Student: The target is the bacterial CRISPR-associated endoribonuclease Cas2: MYVIVAYDVGVERVARVLKICRKYLTWVQNSLLEGELTPAQLRRLQQELERAIDLESDTVQFYILPQASVAKRFTLGIVKNEPSQLI

The starting nanobody is: EVQLVESGGGLVRAGGSLRLSCAASLRSFDDIIALYGWFRQDPGKEREFVAAITAAVGRTSYPDSVKGRFTISKDNARNAVYLQMNNLKPEDTAVYYCAVSRSWSRAAEQYYYWGQGTQVTVSS

Predicted complex (target, then binder):
């Protein structure tokens, strides 16, 4: 499955959240990561993030697609990092 | 596709207790739940957050208005959540909705699937 993660977390937690996400996903730009995950990897990512966030003030959104080709993307400006399904 | 079925609402005297239940039906491996939530609503008002529990590790969250009186719990084997409501007050009277989300936000607009609601009425 292809997973896109977007987050908005407190500054004191952002480094930890990014470190967790980068274990599984490619960083695309600030607070946005994406990549191919197995169901087991997604569950592990979910567990680690649940331990790290503040439910009262943080938001983490998951977009789950059957495959990367379902997502159509346009980028304006500089492409910082490419997920593995792009060159 | 997630379906939510709520039960356990009713009429109760002030100071009493009720237990609400919500069963979720999942049919796809990509139908994941990050957060279960309970909300309540009076007619003509916005839905009010009541409780949330994270699906994987079971972290809970409550507003001050119900903290210490309400307890959310889950049964992962059944994809079910419960709301134990103790020391009920007339101001707890509302339609109670369960909801699920793929995010860890308490905000109502982040919940994608909602139950039909169950009426809770607390008499003086």
């Amino acid at each position: 499955m292809y997973v896109i993660v977007a987050y908005d977390v407190g500054v004191e937690r952002v480094a930890r959240v990014l470190k967790i996400c980068r274990k599984y996903l490619t960083w695309v730009q600030n607070s946005l990561l994406e990549g191919e995950l197995t169901p087991a990897q997604l569950r592990r990512l979910q567990q680690e993030l649940e331990r790290a966030i503040d439910l009262e003030s943080d938001t983490v959104q998951f977009y789950i697609l059957p495959q990367a080709s379902v997502a159509k993307r346009f980028t304006l400006g500089i492409v910082k990092n490419e997920p593995s399904q792009l060159i | 596709e997630v379906q939510l079925v709520e039960s356990g609402g009713g009429l109760v005297r002030a100071g009493g207790s009720l237990r609400l239940s919500c069963a979720a039906s999942l049919r796809s491996f990509d139908d994941i739940i990050a957060l279960y939530g309970w909300f309540r609503q009076d007619p003509g008002k916005e839905r009010e957050f009541v409780a949330a529990i994270t699906a994987a590790v079971g972290r809970t969250s409550y507003p001050d208005s119900v903290k210490g009186r309400f307890t959310i719990s889950k049964d992962n084997a059944r994809n079910a959540v419960y709301l134990q409501m103790n020391n009920l007050k007339p101001e707890d009277t509302a339609v109670y909705y369960c909801a699920v989300s793929r995010s860890w936000s308490r905000a109502a607009e982040q919940y994608y699937y909602w139950g039909q609601g169950t009426q809770v009425t607390v008499s003086s």

Tutor: All structures and binding changes here are computed predictions, not measurements.

Student: Numbering each chain sequentially, does the binder swap Trp104Leu in CDR3 make predicted binding tighter or looser?

Tutor: Much tighter, so it becomes the current lead. Trp104 lies against the target's Gln46, Leu49, Glu50, Ile53, Leu55, Val60 and Phe62. Leucine keeps Glu50, Ile53, Val60 and Phe62, plus the backbone hydrogen bond to Val60, while binder Ala34 now reaches target Phe62. A smaller hydrophobic side chain may seat better in this largely nonpolar pocket.

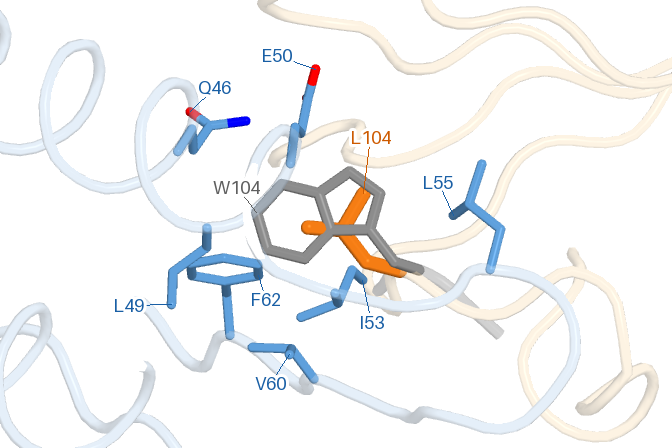
Trp104Leu, old side chain gray and new orange, among blue target residues including Ile53, Val60 and Phe62. Here and below, any dashes link polar atoms that lie close in one sampled model; the text counts only contacts that most of the models share.

Student: After Leu104Met, is the binder expected to bind more or less avidly?

Tutor: Apparently neither, so leucine stays. Methionine keeps the same contacts and adds target Gln46 and Leu49, but touching more residues brings no evident gain.

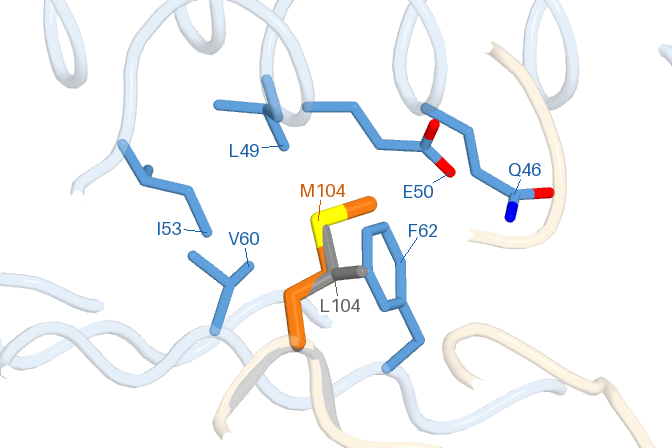
Leu104Met with target Gln46, Leu49, Ile53 and Phe62.

Student: Does Leu104Arg weaken or strengthen predicted binding?

Tutor: It weakens it greatly. The binder can no longer be placed reliably, plausibly because the pocket around target Ile53, Val60 and Phe62 cannot accommodate a long, charged side chain.

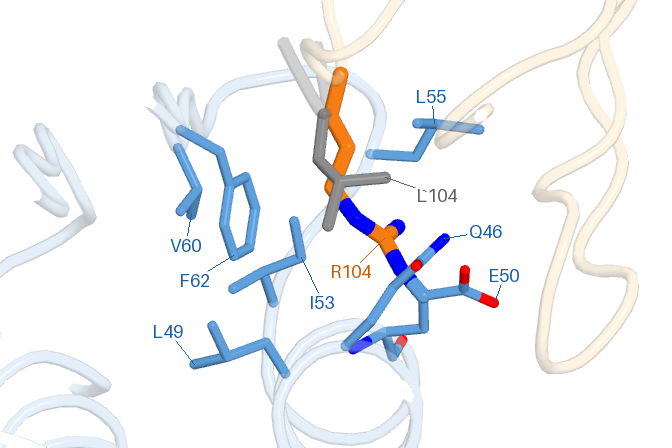
Leu104Arg with target Ile53, Val60 and Phe62.

Student: Compare Ala55Val, in CDR2, with the current lead: which is predicted to bind more tightly?

Tutor: Neither; they look equivalent, and alanine stays. Both residues only graze target Glu50, so valine seems to have little to grip.

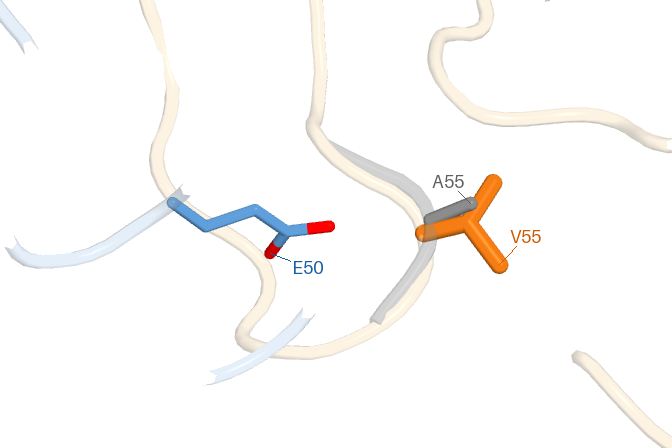
Ala55Val with target Glu50.

Student: Would Ile33Gly in CDR1 with Arg102Glu in CDR3 count as affinity-maturing?

Tutor: No, the pair erodes predicted affinity. Binder position 33 skims target Gln46 either way, but 102 loses its backbone hydrogen bond with target Phe62. Binder Phe29 and Asp30 also lose contacts along target Ile64 to Pro66. Glycine may loosen CDR1, though either swap could be responsible.

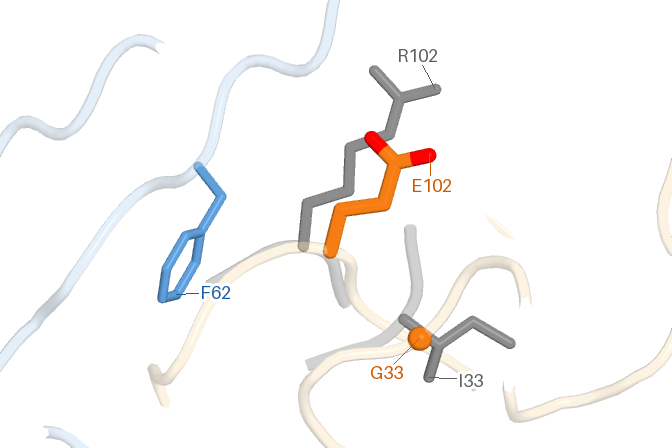
Arg102Glu and Ile33Gly with target Phe62.

Student: True or false: Leu104His with Tyr111Leu, both in CDR3, would outperform the current lead.

Tutor: False; it is predicted to fall far short. Histidine hydrogen-bonds to target Glu50 but stops packing against Val60, and the binder's CDR1 loses contacts with target Leu42, Phe62 and Leu65. Binder position 111 hardly engages the target either way. I suspect the polar ring in the pocket, but this round doesn't isolate it.

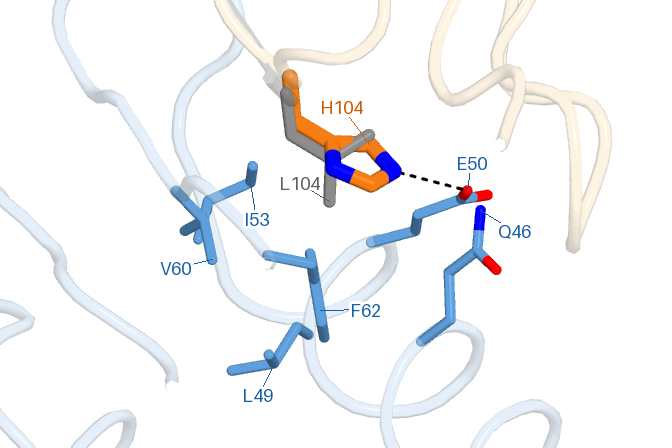
Leu104His with target Glu50, Val60 and Phe62.

Student: Does Thr54Glu, in CDR2, bind more tightly or more loosely than the current lead?

Tutor: Far more loosely, the model predicts. Threonine hydrogen-bonds to target Glu50 and rests against it and Leu55. With glutamate no dependable binding arrangement emerges, perhaps through crowding or repulsion from Glu50.

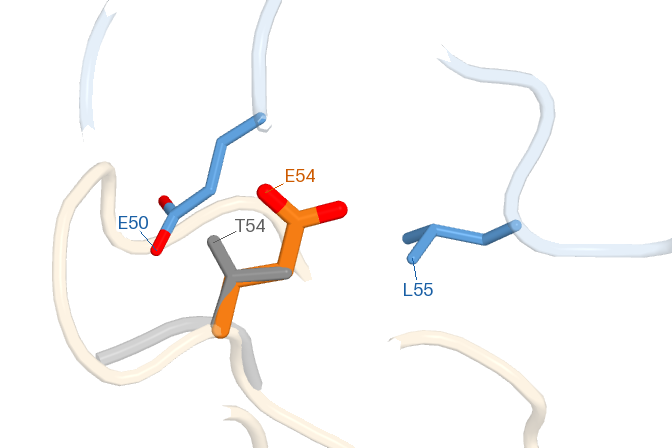
Thr54Glu laid onto the earlier design's pose, with target Glu50 and Leu55.

Student: And after Thr54Arg, is it expected to bind more or less avidly?

Tutor: Much less avidly, it seems, again without a trustworthy placement. Since both charges fail, repulsion alone is a poor explanation. The site probably needs threonine's small size, its hydroxyl, or both.

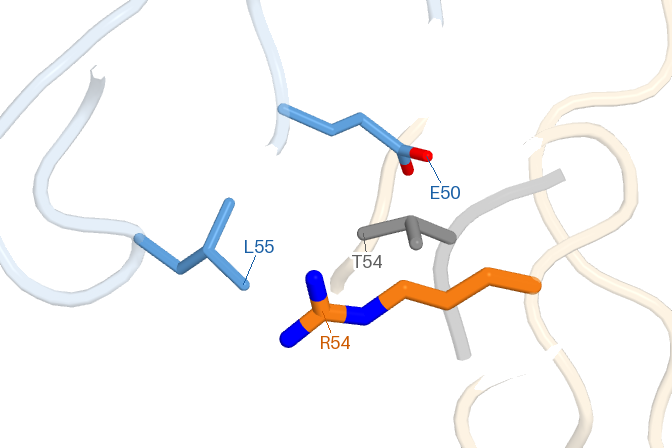
Thr54Arg with target Glu50 and Leu55.

Student: Does Val57Asn, in CDR2, weaken or strengthen modelled binding?

Tutor: Neither; it's steady, and valine stays. Asparagine trades contact with target Arg51 for a hydrogen bond to the backbone of target Gln47. Both versions bond to target Glu50 through their own backbone, which may matter more.

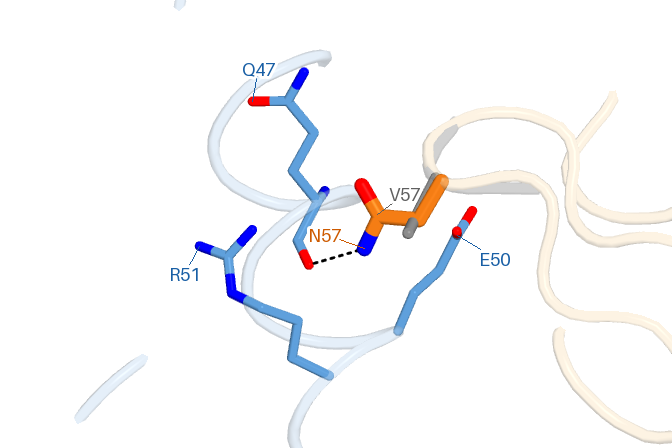
Val57Asn with target Gln47, Glu50 and Arg51.

Student: Which is predicted to bind more tightly, the current lead or a variant with Ile32Tyr in CDR1, Ala55Tyr and Leu104His?

Tutor: The current lead. Binder Tyr32 keeps isoleucine's contacts with target Leu42, Phe62 and Ile64 and adds a hydrogen bond to Gln46, while binder Tyr55 only brushes the surface. His104 again bonds to target Glu50 and gives up packing against Val60. Both variants carrying this histidine lose, which implicates it without proving the case.

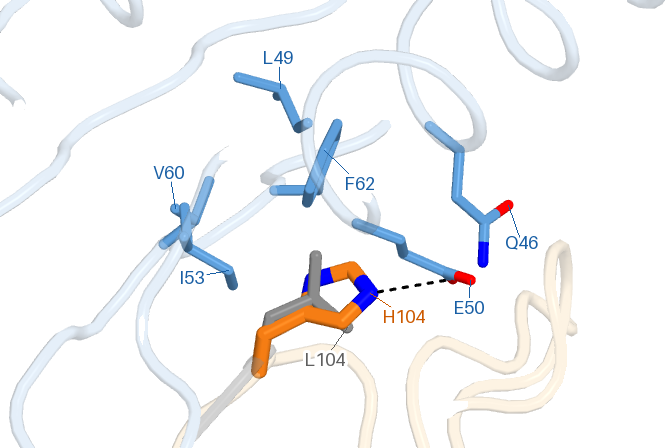
Leu104His with target Glu50, Ile53, Val60 and Phe62.

Student: Would Ala56Val, in CDR2, be an affinity-maturing swap?

Tutor: Yes, predicted affinity improves, and this becomes the current lead. Valine retains alanine's contacts with target Gln46 and Gln47 and its backbone bond to Glu50, and now also presses against Arg43 and Glu50. Its extra methyl groups probably fill space along the target helix, whose polar side chains have nonpolar stems.

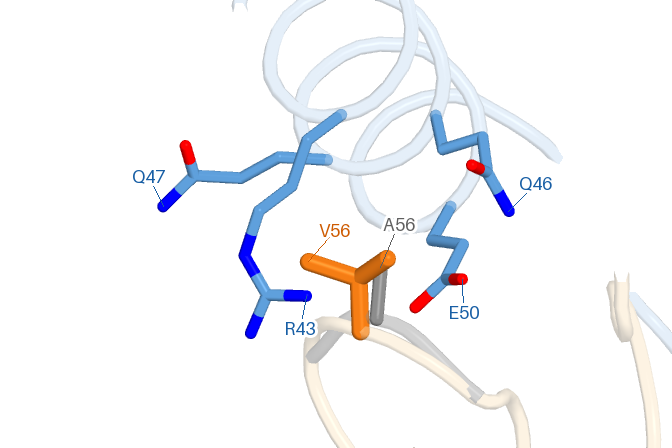
Ala56Val with target Arg43, Gln46, Gln47 and Glu50.

Student: True or false: Ala34Ile in CDR1 with Ser105His in CDR3 would outperform the current lead.

Tutor: True, it is predicted to bind better, and both carry forward. Isoleucine adds target Gln46 to alanine's contact with Phe62. Where serine meets only target Thr59, histidine also reaches Ser57 and Asp58 and hydrogen-bonds to the backbones of Leu55 and Asp58. Binder Ser103 gains a bond to target Val60, though binder Ile33 loses one to target Gln46. Either swap, or both, could supply the benefit.

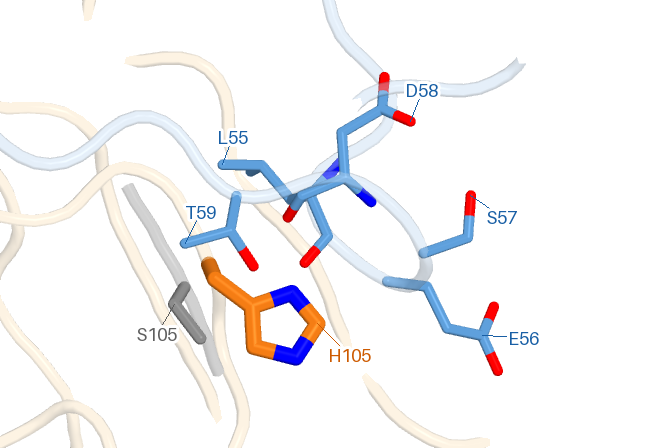
Ser105His with the target stretch from Leu55 to Thr59.

Student: Does Gln110Tyr, in CDR3, make predicted binding tighter or looser?

Tutor: Neither; it binds about as well, so the current lead stands. Glutamine hardly reaches target Thr59 and Gln61, whereas tyrosine settles against Thr59. Meanwhile binder His105 exchanges its bonds to the target backbone at Leu55 and Asp58 for one at Glu56, so gains and losses may cancel.

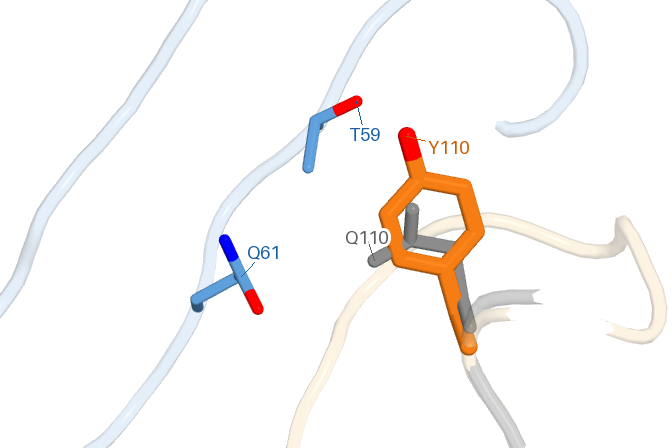
Gln110Tyr with target Thr59 and Gln61.

Student: After Phe29Val and Leu35Val in CDR1, plus Leu104Glu, is binding expected to be more or less avid?

Tutor: Far less avid, with no convincing docked structure. In the current lead, Phe29 touches target Met1 and Pro39, Leu35 grazes target Leu55, and Leu104 fills the pocket. Burying a carboxylate near target Glu50 is the likeliest problem, though the other swaps may contribute.

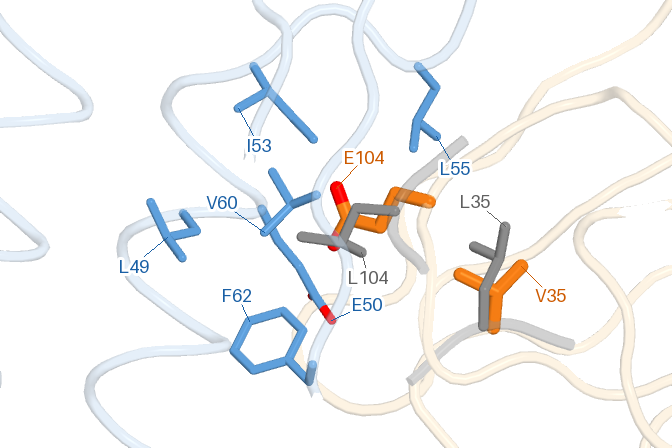
Leu104Glu and Leu35Val with target Glu50, Ile53, Leu55 and Phe62.

Student: Does Arg102Gln weaken or strengthen predicted binding?

Tutor: Neither, so it isn't adopted this round. Both residues use their backbone to hydrogen-bond with target Gln61 and Phe62, suggesting that the positive charge is dispensable.

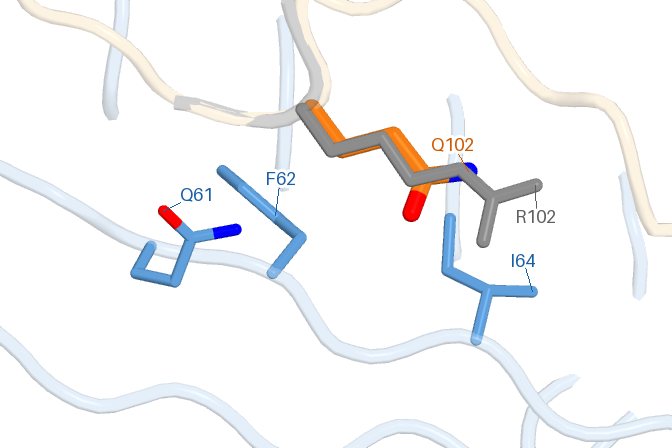
Arg102Gln with target Gln61, Phe62 and Ile64.

Student: Compare His105Ser plus Tyr112Asp, both in CDR3, with the current lead: which has tighter modelled binding?

Tutor: The current lead does. Serine keeps target Thr59 but loses histidine's hold on the adjoining loop, and aspartate loses tyrosine's hydrogen bond to target Gln61. Binder Leu104 also parts from target Leu55. That fits a useful role for His105, although the two swaps can't be separated.

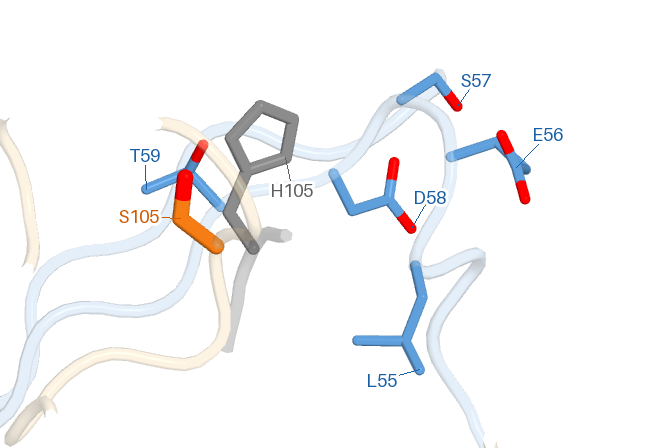
His105Ser with the target stretch from Leu55 to Thr59.

Student: Would Asp30Phe in CDR1, together with Arg102Gln and Gln110Tyr, mature affinity?

Tutor: Yes, predicted affinity rises, and all three are kept. Aspartate merely skirts target Ile64 and Pro66, while phenylalanine lies against Met1, Ile64, Leu65 and Pro66, a nonpolar patch suited to an aromatic ring. Binder Gln102 preserves the backbone bonds, and Tyr110 meets target Thr59. Those two swaps are each neutral alone, so Phe30 probably drives the gain, though a joint effect is possible.

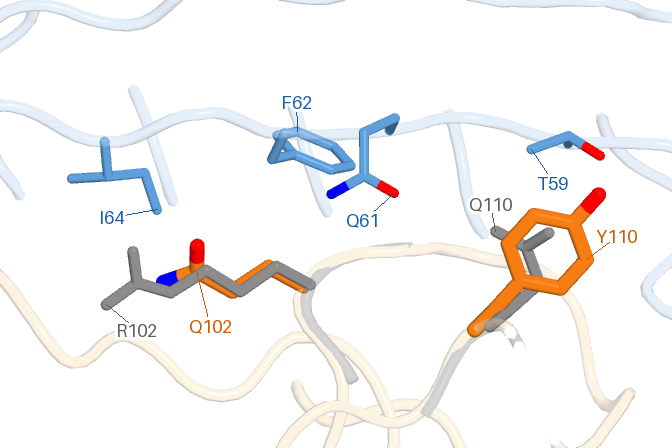
Arg102Gln and Gln110Tyr with target Thr59, Gln61, Phe62 and Ile64.

Student: Which design is best overall?

Tutor: That one, carrying Asp30Phe, Ala34Ile, Ala56Val, Arg102Gln, Trp104Leu, Ser105His and Gln110Tyr. It is predicted to bind far better than the start, with a confidently modelled interface. Its sequence is: EVQLVESGGGLVRAGGSLRLSCAASLRSFFDIIILYGWFRQDPGKEREFVAAITAVVGRTSYPDSVKGRFTISKDNARNAVYLQMNNLKPEDTAVYYCAVSQSLHRAAEYYYYWGQGTQVTVSS

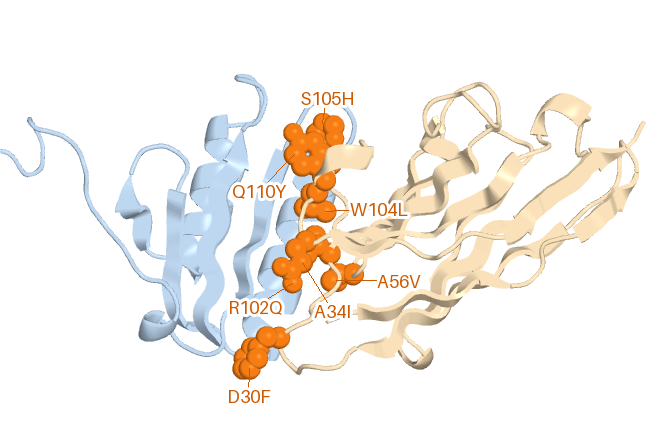
The final complex, target pale blue and binder pale orange, with side chains that differ from the start as orange spheres.

Student: What does this target want from a binder?

Tutor: The predictions favor a medium-sized hydrophobic side chain at binder position 104, leucine or methionine, in the pocket around target Ile53, Val60 and Phe62. Backbone bonds from binder 102 and 104 secure the target strand. Nearby, they favor designs with His105 against the target loop, where binder Arg106 forms a salt bridge with target Glu56.

Along the target helix, they favor compact CDR2 residues: Thr54 and the backbone of 55 to 57 bond to target Glu50, while Val56 adds packing. In CDR1 they favor hydrophobic cover, with Phe29 and Phe30 around target Met1, Ile32 on target Leu42 and Ile64, and Ile34 on target Phe62.

They argue against tryptophan or arginine at binder 104, probably histidine and glutamate there too, and long, charged residues at 54. The single swaps tried at 55, 57, 102 and 110 change little, so an added contact or hydrogen bond is not enough to expect tighter binding.